Researcher: The target is an acyl carrier protein from Bacillota: MVFEKVAQAIAQYKEMDTAAITLQTSFEELGLDSLDMVELIMTLEDSVGVQVEMEEQLRTVGEVVSLIEAAQK

The starting design is an 83-residue minibinder: SAEYLYGLSPAELRAEKKRLIRMAQKLIGFVLANSPDHPEAVKKAEELDAVVQKLKASGSDNGDIPLQAKVLRLMKELADLVP

The predicted pose of the binder on its target:
Amino acid sequence: MVFEKVAQAIAQYKEMDTAAITLQTSFEELGLDSLDMVELIMTLEDSVGVQVEMEEQLRTVGEVVSLIEAAQK
Amino acid sequence: SAEYLYGLSPAELRAEKKRLIRMAQKLIGFVLANSPDHPEAVKKAEELDAVVQKLKASGSDNGDIPLQAKVLRLMKELADLVP
Repeated sequence: MVFEKVAQAIAQYKEMDTAAITLQTSFEELGLDSLDMVELIMTLEDSVGVQVEMEEQLRTVGEVVSLIEAAQK
Repeated sequence: SAEYLYGLSPAELRAEKKRLIRMAQKLIGFVLANSPDHPEAVKKAEELDAVVQKLKASGSDNGDIPLQAKVLRLMKELADLVP
């Protein structure tokens, strides 16, 4: 599941429990800046085997999940 | 800090070069899409892009540590200019 991979990547990056992460969790709440988001996206690209573009602001975990799922075709 | 680059093997430096170019290109695209009316951020993104082009053109098998270090510095400066 893409959500589980996204939650695991965030949890590892912020050293937090994956149980605290939902689709509605915002990156602002997590204190992630634009460079953090680039690193997160690259980690997910490698984990899932896709390439994505960050042309719009990604505010929530759900938006990242949607971006990755769209790239899977 | 860029100091870790001096401890990398030639193979690791080649991989790091690709990673830094990929990161920088994503950050540039994100900043230009989300902060197009921020002249200092746009200028910094253009400066970063110019260094990225030099790094891509270098052809060095050892990854050009000074250029990689400059990419790292400029990415941090760019990220600090935007929310």

Where do they meet?

Modeller: The binder's second helix lies against a hydrophobic and acidic patch of the target, including helical residues S34, L35, V38, M42, E45 and D46 and the loop from V52 to Q57. All structures and outcomes here are computed, not measured.

Researcher: The first trial is R22P. Binder R22 forms salt bridges with target E45 and D46, touches M42 and hydrogen-bonds to its backbone. Is the swap expected to increase affinity?

Modeller: No, a decrease is expected. Only the M42 packing remains at this position, and proline probably disturbs the helix.

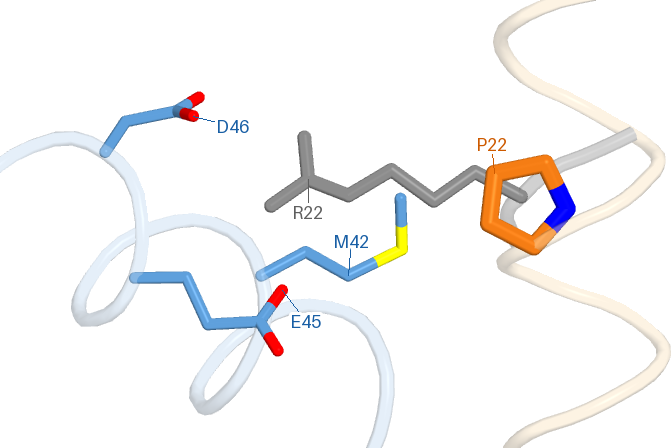
R22P near target M42, E45 and D46, with the old side chain gray, the new one orange and target residues blue. Throughout, dashed lines are the polar contacts of just the one model drawn; the discussion ignores those that don't recur across predictions.

Researcher: Binder M23 touches target V38, E39 and M42, while binder F30 touches target S34 and M54. What is your verdict on M23Q with F30L: help, hindrance or neither?

Modeller: Neither, by prediction. Q23 loses target E39, while L30 keeps both neighbours and adds a backbone hydrogen bond with target M54. The effects could be small or could cancel.

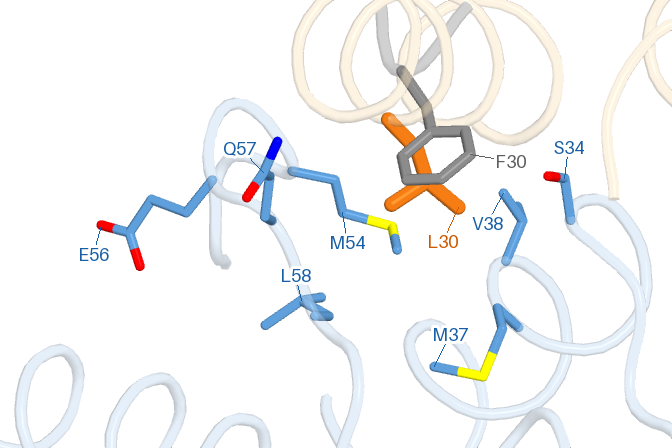
F30L near target S34, V38 and M54.

Researcher: A11, in the binder's second helix, has no steady target contact. Does A11P strengthen binding?

Modeller: No, predicted binding stays about the same. P11 is also away from the target, and proline is often tolerated near a helix's start.

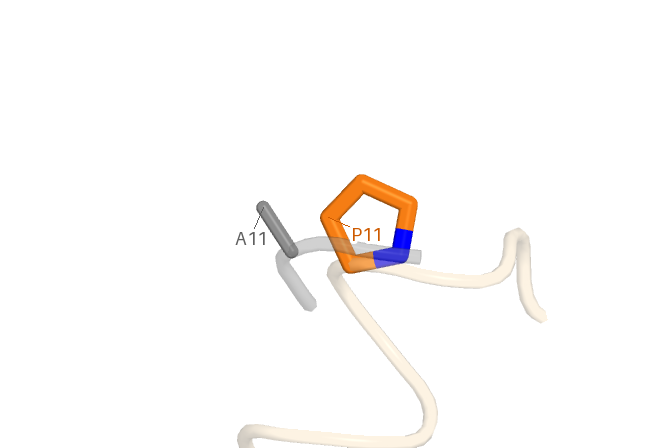
A11P, with no target residue close enough to draw.

Researcher: Binder K26 lies against target V38 and M42, pairs with E45 and hydrogen-bonds to the V52 backbone. Should K26E raise affinity?

Modeller: No, a decrease is expected. Glutamate retains only the V38 contact and sits near target E53, so repulsion likely compounds the loss of the lysine's bonds.

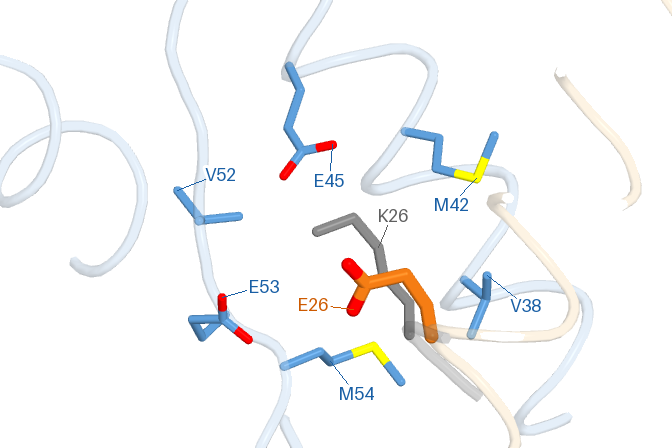
K26E near target E45, V52 and E53.

Researcher: R22N replaces the arginine that reaches target M42, E45 and D46. Help, hindrance or neither?

Modeller: Neither, in the prediction. N22 touches only target M42, so the salt bridges seem dispensable here, although a new hydrogen bond from binder N34 to the target E56 backbone may compensate.

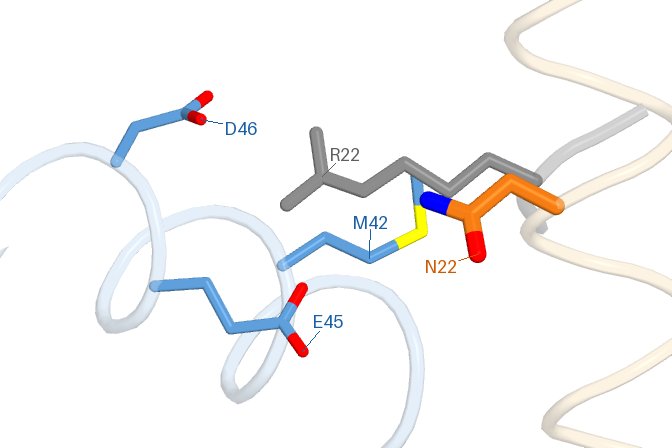
R22N near target M42, E45 and D46.

Researcher: Does R22S, at that same arginine, strengthen binding?

Modeller: No, modelled binding is about unchanged, though serine only grazes target M42. That suggests proline's trouble involves the helix more than the lost bonds.

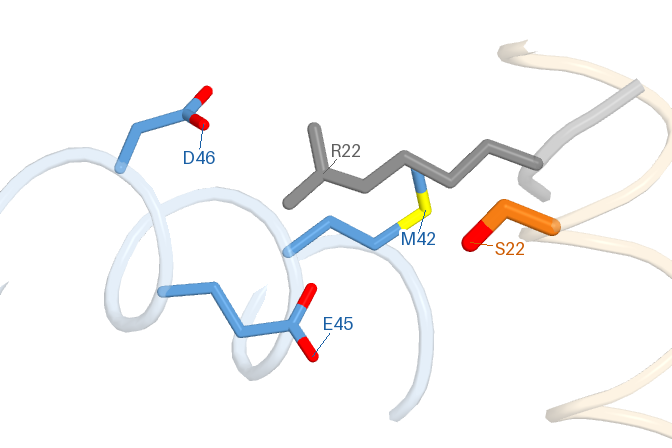
R22S near target M42, E45 and D46.

Researcher: G29, in the binder's second helix, just brushes target M54. Is G29F expected to increase affinity?

Modeller: Yes, an increase is expected, making this the best design so far. The ring rests against target E53, M54 and E55. It probably fills space that glycine leaves empty, and replacing glycine may also steady the helix.

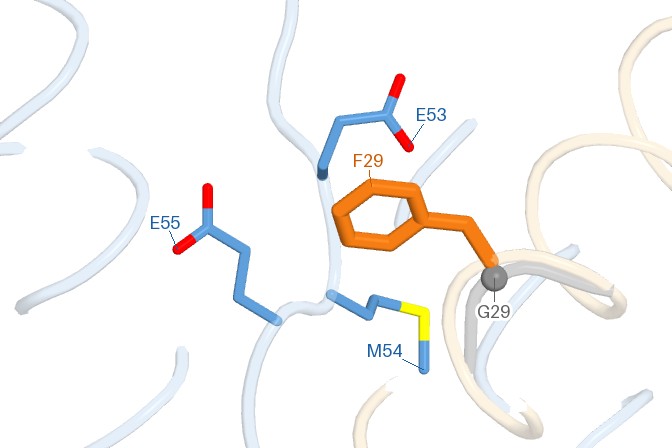
G29F near target E53, M54 and E55.

Researcher: With F29 in place, binder R22 retains its contacts and binder F30 touches target S34, M54 and Q57. Your verdict on R22Y with F30T?

Modeller: A large predicted hindrance. No reliable bound arrangement emerges, so contacts cannot explain it, and neither swap can be blamed alone.

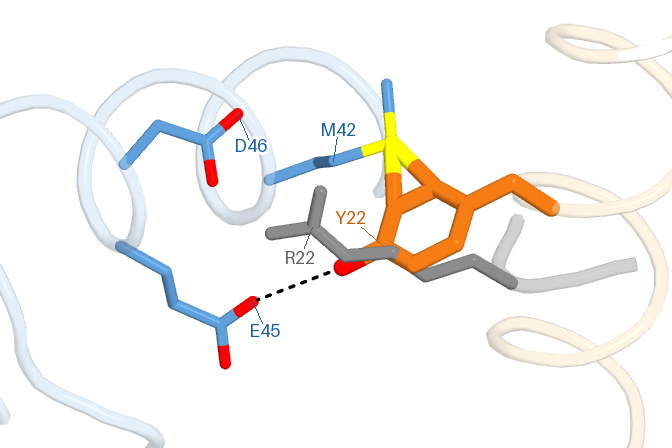
R22Y near target M42, E45 and D46.

Researcher: Does R22V, replacing the partner of target E45 and D46, strengthen binding?

Modeller: No, predicted binding gets weaker. Valine touches only target M42, as asparagine does, so the difference may lie in valine's branching near the backbone, which suits helices poorly.

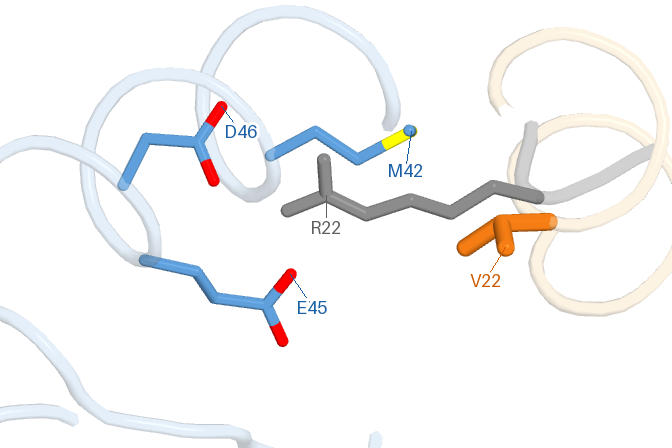
R22V near target M42, E45 and D46.

Researcher: And is R22I expected to improve on the arginine?

Modeller: No, a decrease is expected. Isoleucine likewise meets only target M42 and shares valine's branching. However, both trials include F29, unlike the asparagine and serine trials, so the arginine may simply matter more now.

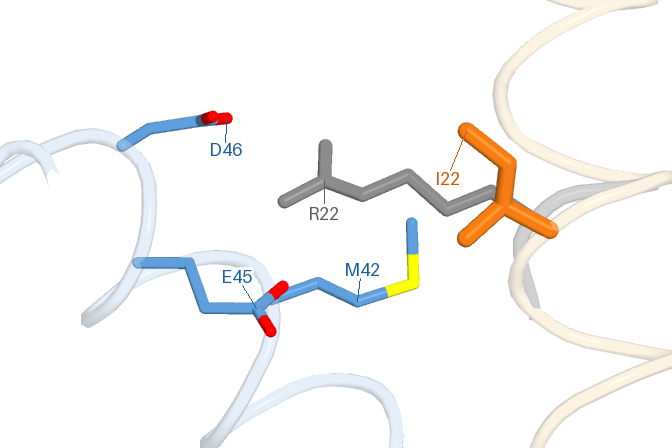
R22I near target M42, E45 and D46.

Researcher: Binder N34 now hydrogen-bonds to the backbone of target E55 and Q57 and touches E56. Is N34F a help, a hindrance or neither?

Modeller: A hindrance, by prediction. The ring lies along target M54, E55 and E56 but cannot make those hydrogen bonds, and its bulk may fit this loop poorly.

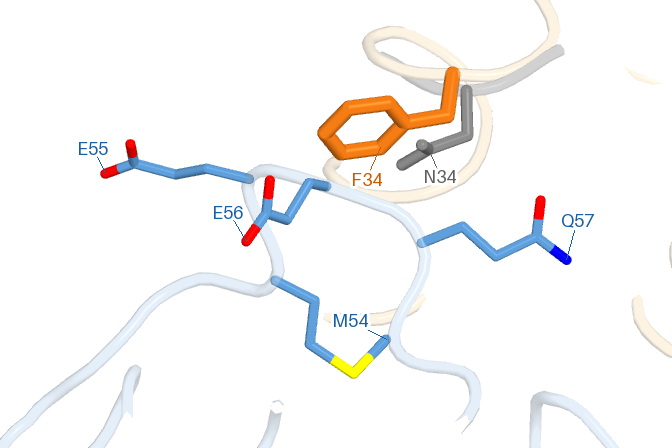
N34F near target M54, E55, E56 and Q57.

Researcher: Binder L27 sits against target S34 and V38. Does L27F strengthen binding?

Modeller: Yes, predicted binding strengthens, and this becomes the best design so far. F27 keeps both contacts and reaches target L35, probably covering more of the hydrophobic patch.

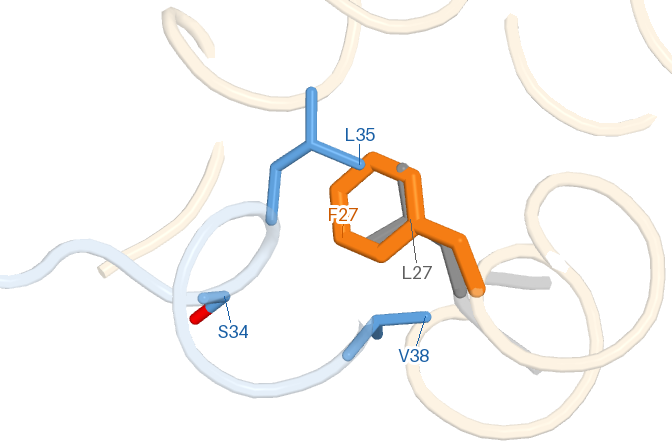
L27F near target S34, L35 and V38.

Researcher: Binder F29 covers target E53 to E55, and binder N34 bonds to that loop's backbone. Is F29H with N34Y expected to increase affinity?

Modeller: No, a decrease is expected. H29 hydrogen-bonds to target E55, and Y34 touches and hydrogen-bonds to target Q57. These apparently fail to repay the lost packing and backbone bonds, though the swaps' shares are unknown.

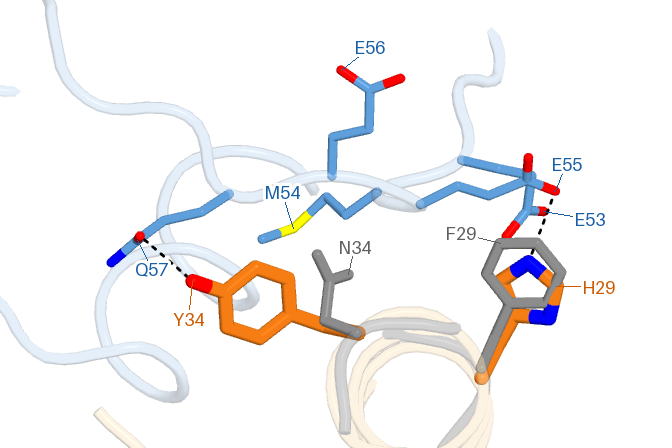
F29H and N34Y near target E53 to Q57.

Researcher: Binder K26 still meets target V38, M42, E45 and V52. Your verdict on K26F?

Modeller: A large predicted hindrance. The ring touches target V38, I41, M42 and M54, but the salt bridge and backbone bond vanish, and binder F29 and F30 lose some contacts. As with glutamate, losing lysine's positive tip probably matters, and the ring may crowd its neighbours.

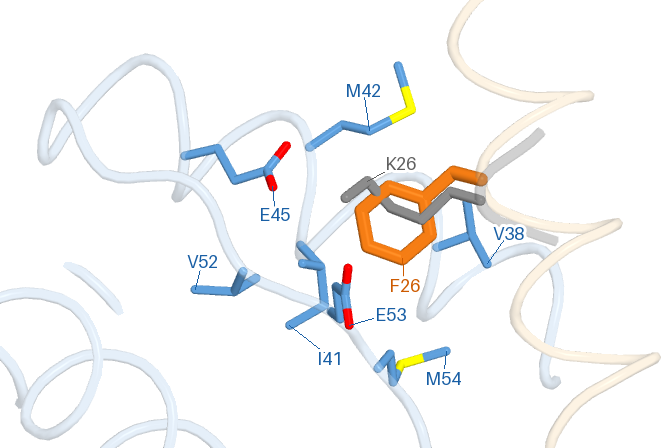
K26F near target V38, I41, M42, E45 and M54.

Researcher: Neither E3, in the binder's first helix, nor S35, in a binder loop, steadily contacts the target. Does E3D with S35F strengthen binding?

Modeller: Yes, the pair is predicted to strengthen it, giving the best design so far. F35 rests on target Q57, while D3 makes no steady contact. Binder K26 also pairs with target E53, and binder N34 shifts a backbone bond from target E55 to M54. The new ring is a plausible cause, but no trial separates the swaps.

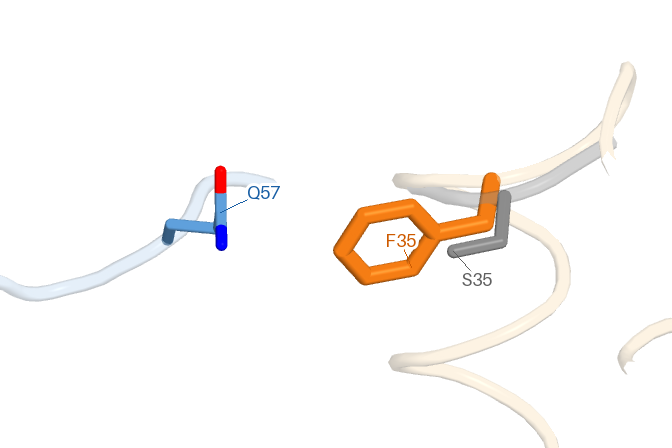
S35F near target Q57.

Researcher: Binder N34 now bonds to the backbone of target M54 and Q57 and touches E56. Should N34V raise affinity?

Modeller: No, little change is expected. Valine keeps only the E56 contact. Those hydrogen bonds therefore seem optional in this design, and bulk may better explain the N34F result.

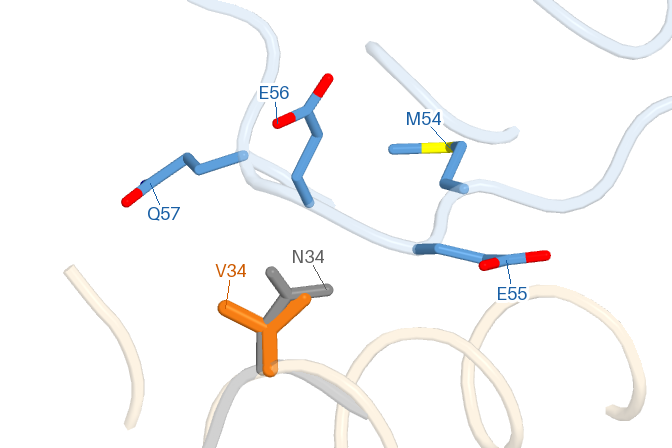
N34V near target M54, E55, E56 and Q57.

Researcher: V82, near the binder's end, scarcely reaches target S34. Is V82A a help, a hindrance or neither?

Modeller: Neither, as modelled. The backbones of binder A82 and P83 hydrogen-bond to target S34, but bonds from a probably flexible tail may add little.

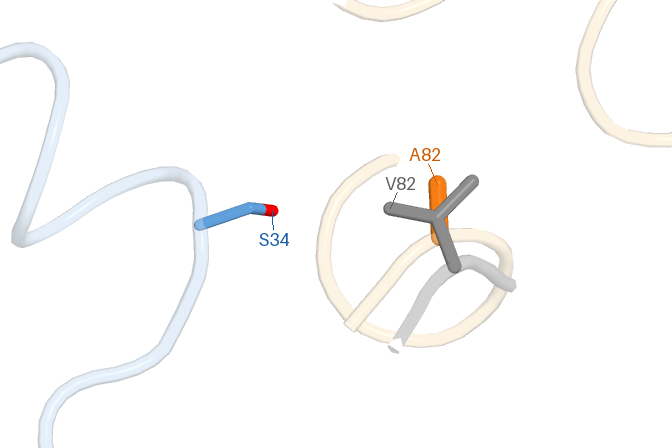
V82A near target S34.

Researcher: Binder M23 now touches target L35, E39 and M42. Does M23W strengthen binding?

Modeller: No, predicted binding stays about the same. Tryptophan adds contact with target V38 and a hydrogen bond to the L35 backbone, but binder K26 loses V38, perhaps offsetting the gain.

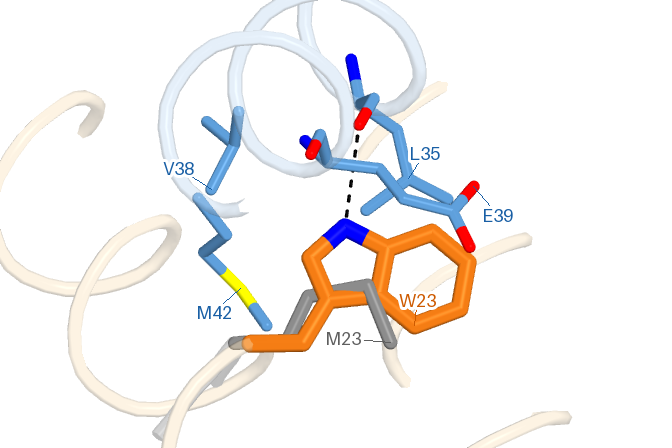
M23W near target L35, V38, E39 and M42.

Researcher: Which design is best overall?

Modeller: The one carrying E3D, L27F, G29F and S35F. It is predicted to bind far better than the start, with a confidently modelled interface: SADYLYGLSPAELRAEKKRLIRMAQKFIFFVLANFPDHPEAVKKAEELDAVVQKLKASGSDNGDIPLQAKVLRLMKELADLVP

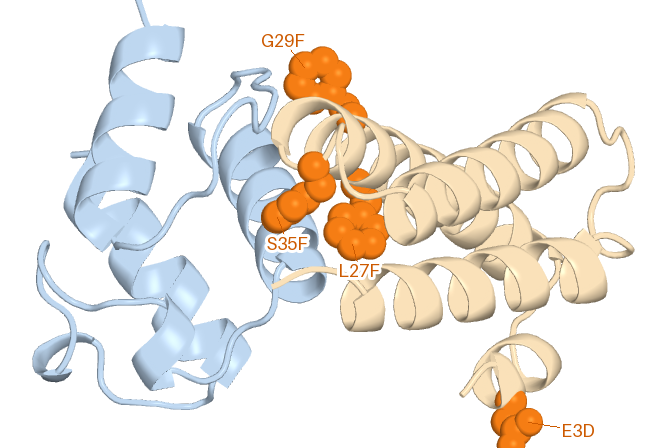
The final complex, with the target pale blue, the binder pale orange and side chains that differ from the start as orange spheres.

Researcher: What does this target want from a binder?

Modeller: The predictions favor hydrophobic coverage flanked by positive charge, mostly from the binder's second helix. Phenylalanine suits position 27, over target S34, L35 and V38, and position 29, against target E53 to E55. Binder F30 and M23 extend that surface, with some tolerance for substitution, and binder M75 and A79 also meet target L35. Phenylalanine at 35 reaches target Q57, though its benefit is seen only alongside E3D.

Lysine is favored at 26, where it engages target E45, E53 and the V52 backbone. Binder R19 pairs with target E39, and binder R22 with target E45 and D46, although asparagine or serine serves about as well at 22 in the starting design. Position 34 suits a modest side chain such as asparagine or valine.

The predictions argue against glutamate or phenylalanine at 26, proline, valine or isoleucine at 22, and phenylalanine at 34, as well as the pairs R22Y with F30T and F29H with N34Y. Added bulk appears to pay where it covers free target surface without displacing existing interactions.